Client: The target is a bacterial DUF86 domain-containing protein: MVPLGIDREKIALQLERLEEYLKELEDIKERFKKGEEDKALLPAVERLLQITTEECLNIGSHLIAGLGLKRADTYKEVFVRLKDAGIISGKLGTVMEEFASFRNRLVHLYYEVSRKEIISKLEETGFLREFAQQILAYLEKNQT

The starting minibinder is: SQEELIRRVEELAGKIDPEYAAAIVKLLKELREKLSEEDFSRRARKYIRKLEKVPPDDKKEFEKVADEIWFAGDQALKAIAEAQ

Structure prediction before any mutation:
Amino acid sequence: MVPLGIDREKIALQLERLEEYLKELEDIKERFKKGEEDKALLPAVERLLQITTEECLNIGSHLIAGLGLKRADTYKEVFVRLKDAGIISGKLGTVMEEFASFRNRLVHLYYEVSRKEIISKLEETGFLREFAQQILAYLEKNQT
Amino acid sequence: SQEELIRRVEELAGKIDPEYAAAIVKLLKELREKLSEEDFSRRARKYIRKLEKVPPDDKKEFEKVADEIWFAGDQALKAIAEAQ
Repeated sequence: MVPLGIDREKIALQLERLEEYLKELEDIKERFKKGEEDKALLPAVERLLQITTEECLNIGSHLIAGLGLKRADTYKEVFVRLKDAGIISGKLGTVMEEFASFRNRLVHLYYEVSRKEIISKLEETGFLREFAQQILAYLEKNQT
Repeated sequence: SQEELIRRVEELAGKIDPEYAAAIVKLLKELREKLSEEDFSRRARKYIRKLEKVPPDDKKEFEKVADEIWFAGDQALKAIAEAQ
């Protein structure tokens, strides 16, 4: 299944942007571990969690379209399609679905997202890095 | 009318979850500002049909339909922004 519709330059730029966001999240995560005041940082964490997850969704949507996979009708389904196609592992796919749901709550239902949930989700951002790694591995294996 | 379509969406979703309903209405108001009357009405009627199919006590199906609405609406807003 060699994709004819994948723009490898665009995906490379998307992955580069994702790496930048991951570095910022990791920096903030370390500051929280040090007990620094998180009141001023919380809006930045929220924004970074949102845009980092959205970049993963953009990459996933790109692959779905380029590979001719079954269309996704929700944000969660983007990661279901990647999981079912074997592009990402089943375990990672499930975690990424949870990030998609969290992103929807941040964007559309932000009154219901607590500080504790944001901090808890920040502790899980290592899976976003794993997502980038598995996408890169897939693209390297399917290089022609 | 566009206002009648928005009120119908609010009624259908609000019976299940008022906060989700408010969020969906907010998206529709944004779409109304950016789409033609014809395109908005077509989309709003599609959302009404999806919401009408949700059993009143099925919160998981409601959340799935809400996700579908947000996904489609977000994609439409993104396409409009890129065309500008």

All structures and outcomes here are predictions, untested by experiment.

Does Y20->W/E68->D/D74->S make the binder less effective? Its Y20 rests on target L109, and E68 on target D73 and T74. Its D74 packs and hydrogen-bonds with target Y75 and forms a salt bridge with target R103.

Consultant: Yes, far less effective, by prediction, so the starting binder remains the parent, the best design so far. No reliable complex emerges. Serine cannot keep the salt bridge, a plausible cause, though three replacements come together.

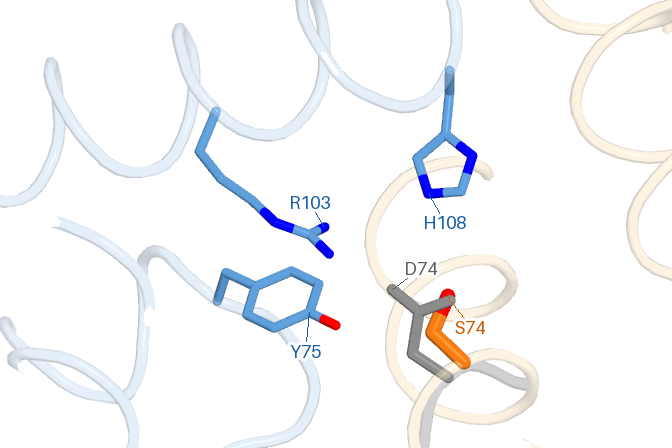
D74->S laid onto the parent's pose near target Y75, R103 and H108, with the old side chain gray, the new one orange and target residues blue. Throughout, dashed lines are the polar contacts of just the one model drawn; the text goes by what most predictions agree on, which may be fewer bonds.

Client: Does E19->R/F71->I/D74->V tighten or loosen the modelled complex? Binder E19 sits near the like-charged target E112, F71 covers target D73, T74, Y75 and V78, and D74 engages target Y75 and R103.

Consultant: It loosens it greatly, leaving no trustworthy pose, and the parent stays. Arginine should suit E112, but losing both the broad ring and the carboxylate may outweigh that.

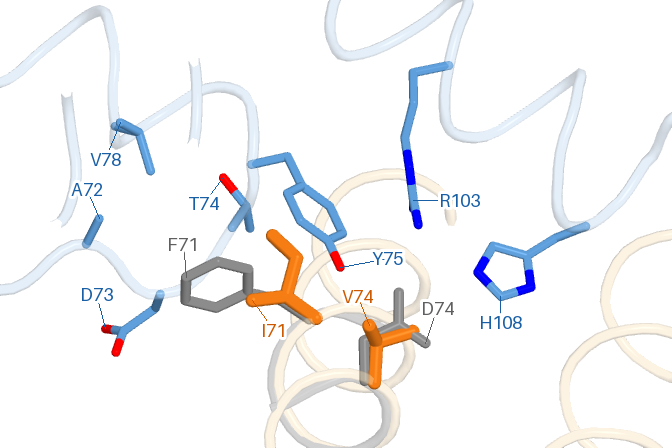
F71->I and D74->V laid onto the parent's pose, by target residues including Y75, V78 and R103.

Client: How would you label W70->F: beneficial, detrimental or neutral? The tryptophan lies against target N104, H108 and L109.

Consultant: Beneficial in the prediction, and this becomes the parent. F70 packs only against target H108. The contacts don't explain the gain, though a smaller ring may fit more easily.

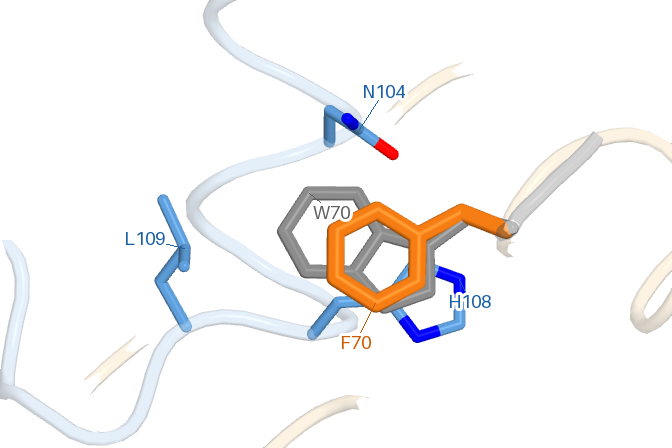
W70->F beside target N104, H108 and L109.

Client: Does A23->G/K64->Y/K78->R favour binding? Binder A23 touches target H108 and L109, K64 grazes target T74 and E77, and K78 hydrogen-bonds to target N58.

Consultant: It favours predicted binding, and all three carry forward. Y64 packs against target T74 and E77 and hydrogen-bonds to E77. G23 only brushes target H108, while R78 keeps the bond to N58. Binder K26 now reaches target Y110, and E68 sits near the like-charged target D73. The tyrosine's ring and hydroxyl may drive the gain, but its effect isn't isolated.

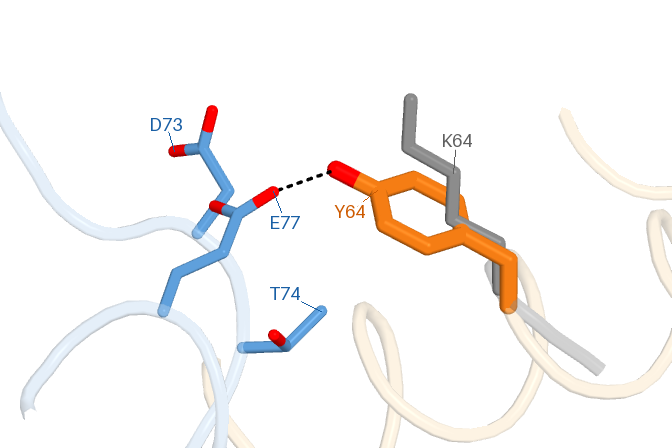
K64->Y beside target D73, T74 and E77.

Client: Is the binder less effective with K26->R/F70->W/F71->A? Its K26 leans on target Y110, F70 on target H108, and F71 on target A72 through Y75 plus V78.

Consultant: Yes, it is predicted to be less effective, so the parent stands. R26 hydrogen-bonds to the backbone of target H108 and W70 regains its earlier contacts, but A71 reaches only target Y75. Binder E19 and D74 also stop packing on target Y111 and Y75, respectively. Removing the ring at 71 probably hurts, and tryptophan has already fared worse at 70.

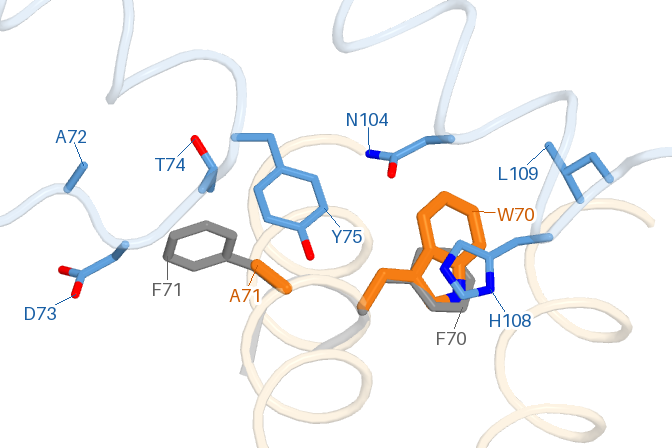
F71->A and F70->W with target residues including Y75, N104 and H108.

Client: Does E68->D/F70->M/F71->M tighten or loosen the model's complex? Binder E68 touches target D73, F70 meets target H108, and F71 spans the patch around target Y75.

Consultant: It loosens it severely, with no dependable pose, and is dropped. Methionine is hydrophobic but flexible, so it may be a poor substitute for these flat, rigid rings.

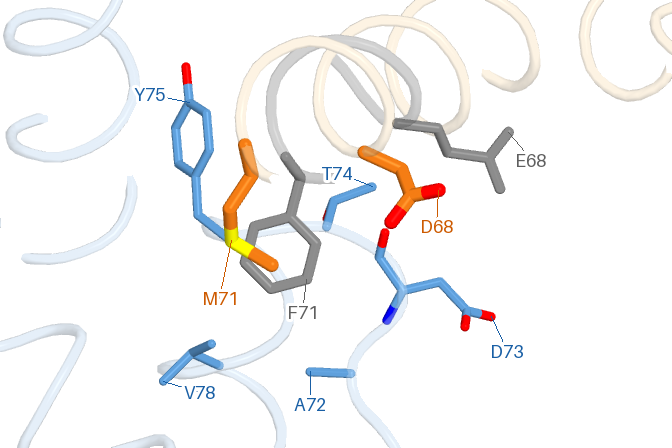
F71->M and E68->D near target A72, D73, T74, Y75 and V78.

Client: Which label fits D74->E? The aspartate hydrogen-bonds to target Y75 and H108, packs on Y75 and pairs with target R103.

Consultant: Detrimental, as computed, so D74 stays. Glutamate keeps those interactions and adds packing on H108, while binder K26 loses target Y110. The charge is unchanged, which suggests the extra length is the problem.

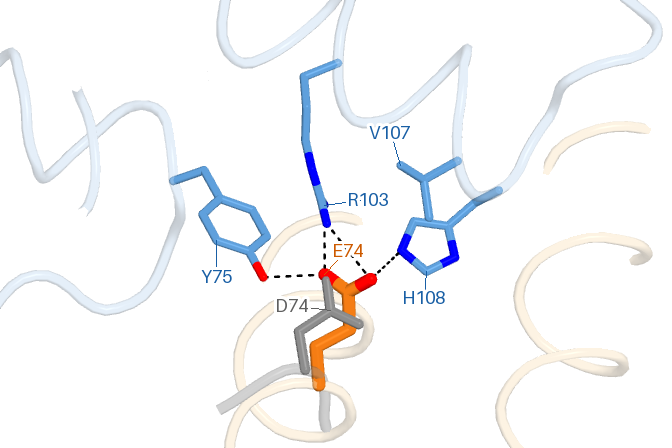
D74->E among target Y75, R103, V107 and H108.

Client: Does E19->V/A22->K/K26->E favour or disfavour binding? In this parent, E19 packs and hydrogen-bonds with target Y111, A22 has no lasting contact, and K26 rests on target Y110.

Consultant: The model favours it, giving a new parent. V19 packs against target Y111 and E112, with a backbone hydrogen bond to Y111. K22 also lies against Y111, and E26 hydrogen-bonds to target Y110. Together they seem to hold the two tyrosines better, while removing an acid near E112.

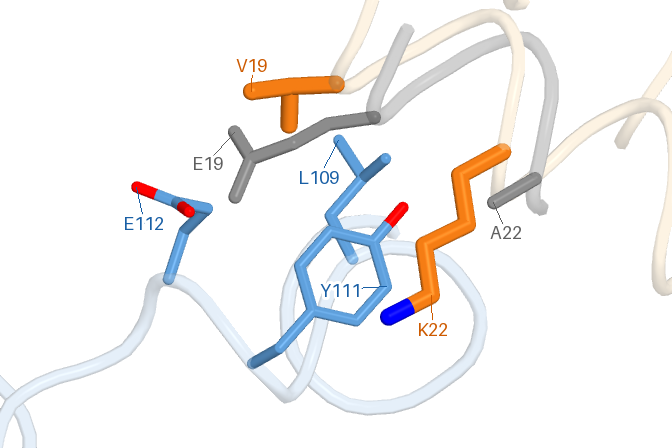
E19->V and A22->K beside target L109, Y111 and E112.

Client: Does V54->I make the binder less effective? This loop valine has no steady contact with the target.

Consultant: No, it is predicted to be about equally effective, and the parent is kept. Isoleucine makes no lasting contact either.

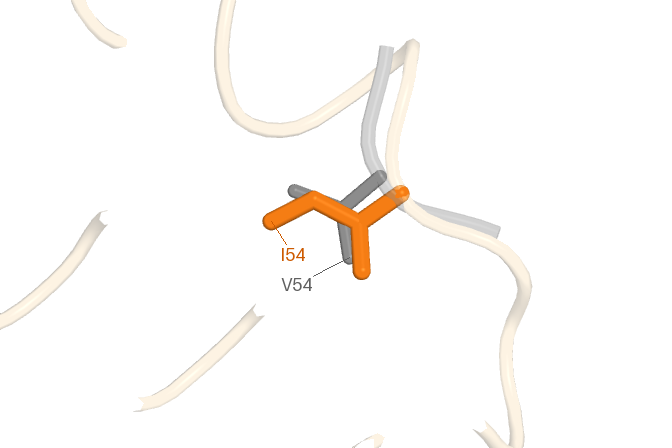
V54->I, with no target residue close enough to draw.

Client: Does S1->G, at the binder's tip and off the interface, tighten or loosen the complex?

Consultant: Neither; modelled binding is about the same, and S1 stays. Glycine is likewise out of contact.

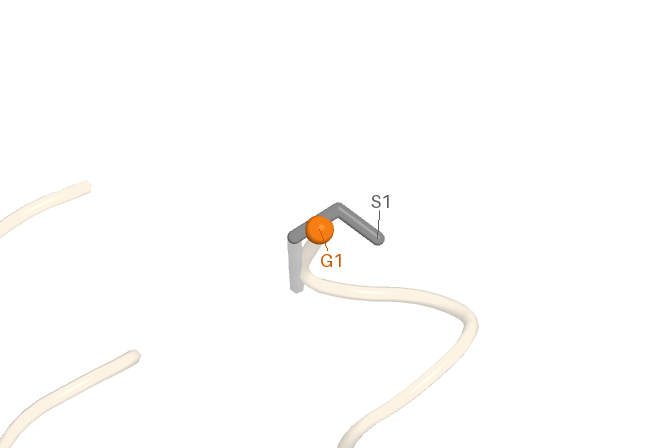
S1->G, with no target residue nearby.

Client: What label does R45->E/V54->I/K59->G get? None of these binder residues steadily touches the target.

Consultant: Neutral in the prediction, so it isn't adopted. The new residues also stay clear. Binder D67 gains a hydrogen bond to the backbone of target Y75, F71 loses target A72, and E68 is no longer close to target D73, with little net effect.

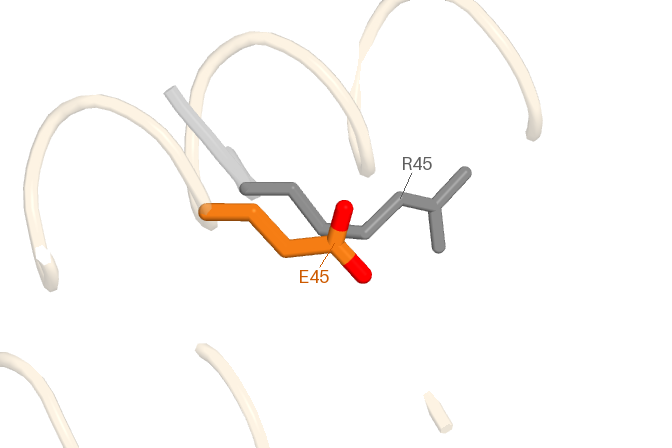
R45->E, with no target residue in range.

Client: Does V19->I/G23->F/F70->R favour binding? Binder V19 packs on target Y111 and E112, both V19 and G23 make backbone hydrogen bonds to Y111, and F70 now contacts target N104 and H108.

Consultant: It strongly disfavours predicted binding, and the parent holds. The pose shifts: I19 meets target Y110, F23 target H108, and R70 only target N104. Binder Y20, K22 and Y64 lose their packing on target L109, Y111 and E77, respectively. A bulky ring at 23 may prevent close approach, and arginine near target R103 could add repulsion.

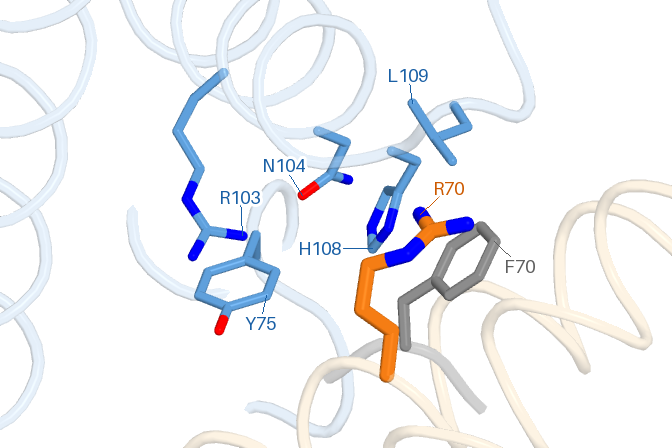
F70->R among target Y75, R103, N104, H108 and L109.

Client: Does D74->E make this newer parent less effective? The aspartate still engages target Y75, R103 and H108.

Consultant: Yes, less effective in the model, and D74 is retained. Again glutamate keeps the interactions and adds packing on H108. No contact is lost elsewhere this time, which points to the fit of the longer side chain itself.

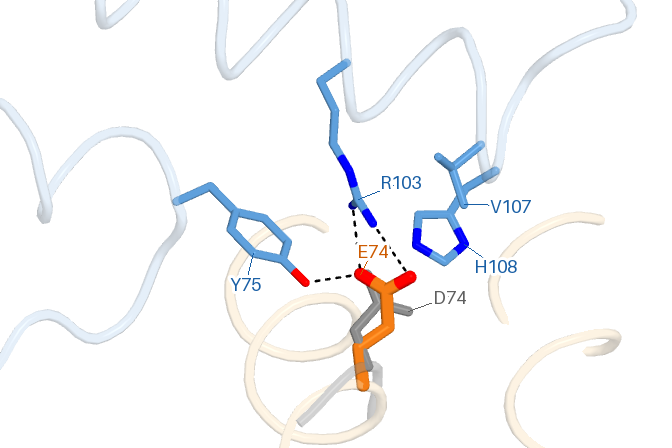
D74->E beside target Y75, R103, V107 and H108.

Client: Does P55->D tighten or loosen the complex? This binder loop proline has no regular target partner.

Consultant: Neither, by prediction, so the parent is unchanged. D55 finds no partner, and binder F71 loses target A72 at no evident cost.

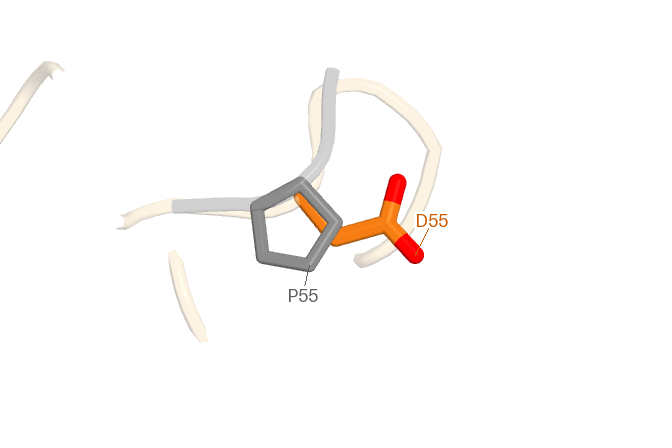
P55->D, with no target residue close by.

Client: How would you label K59->G alone? The lysine lies outside the interface.

Consultant: Neutral, as modelled, and K59 stays. Glycine is also out of contact, and the helix appears to tolerate it here.

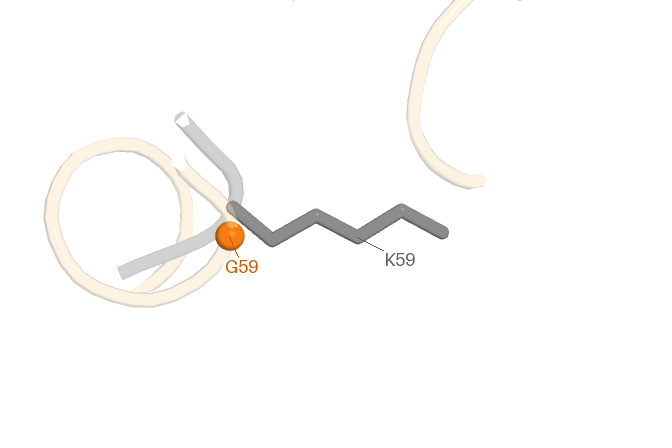
K59->G, with no target residue near enough to show.

Client: Does E68->R/F71->M/D74->H favour or disfavour binding? Binder E68 sits near target D73, F71 covers the patch around target Y75, and D74 bonds with target Y75, R103 and H108.

Consultant: It heavily disfavours computed binding and is set aside. R68 gains a salt bridge with target D73 and packs on D73 and T74, but M71 misses target A72 and V78. H74 hydrogen-bonds to target Y75 and R103, without the salt bridge or the bond to H108. Binder Y64 also stops packing on target E77. The new charge pair apparently cannot offset these losses.

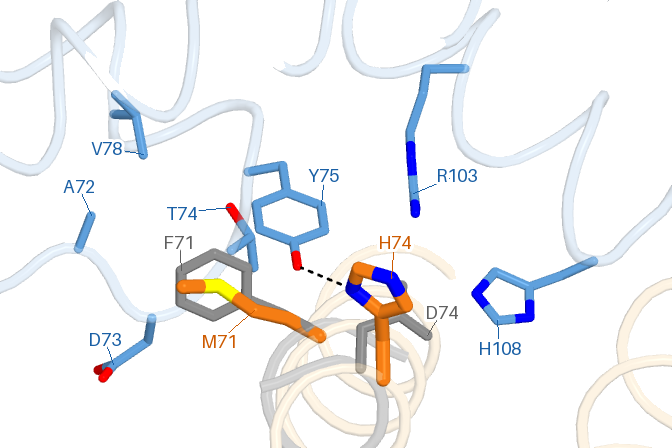
F71->M and D74->H with target residues including Y75, V78, R103 and H108.

Client: Is the binder less effective with L27->V/F70->H/R78->P? Its L27 skims target H108, F70 lies against target N104 and H108, and R78 now has no steady contact.

Consultant: Yes, far less effective in the prediction, with no credible pose, so the parent remains. Proline may disrupt the helix carrying F71 and D74, and histidine is more polar than phenylalanine. Either could be responsible.

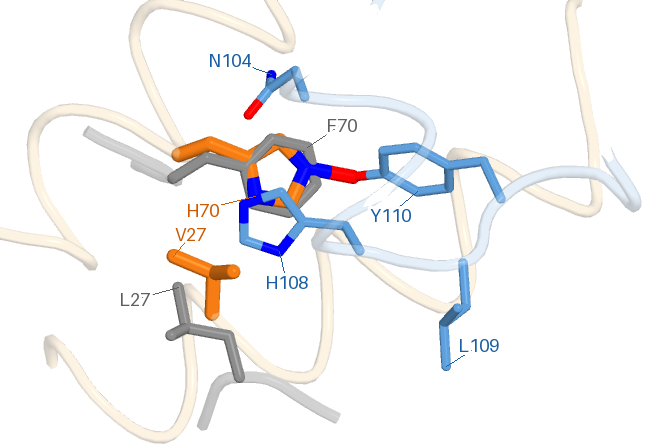
F70->H and L27->V near target N104, H108, L109 and Y110.

Client: Which design is best overall?

Consultant: The one carrying E19->V/A22->K/A23->G/K26->E/K64->Y/W70->F/K78->R, with a confidently predicted interface far better than the start's: SQEELIRRVEELAGKIDPVYAKGIVELLKELREKLSEEDFSRRARKYIRKLEKVPPDDKKEFEYVADEIFFAGDQALRAIAEAQ

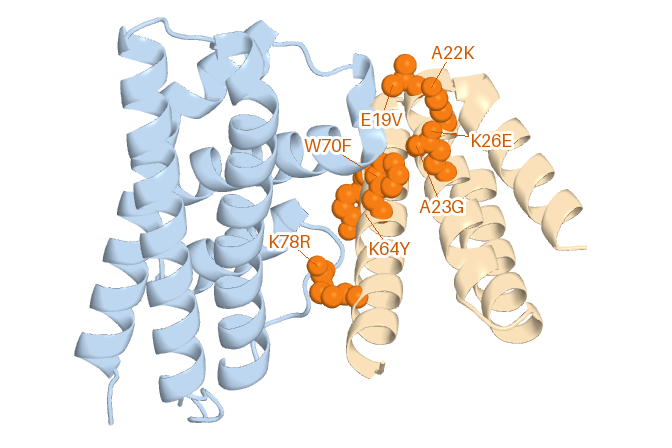
The final complex, target pale blue and binder pale orange, with side chains that differ from the start as orange spheres.

Client: What does this target want from a binder?

Consultant: On the binder's fourth helix, the predictions favour a short acid, D74, for target Y75, R103 and H108. Beside it they favour phenylalanines, F71 over target A72 through Y75 plus V78, and F70 against target N104 and H108. Binder Y64 adds a ring and hydrogen bond at target E77, and D67 bonds to target N104.

On the second helix, they favour V19, K22 and a tiny G23 around target Y111, with Y20 on target L109 and E26 bonding to target Y110. Most of these are supported only in combination.

They argue against glutamate at binder position 74 and tryptophan at 70. Less directly, they warn against losing the acid at 74, the ring at 71 or the phenylalanine at 70, adding bulk at 23, or putting proline in the fourth helix. The replacements tried at 1, 45, 54, 55 and 59, away from the interface, make little predicted difference.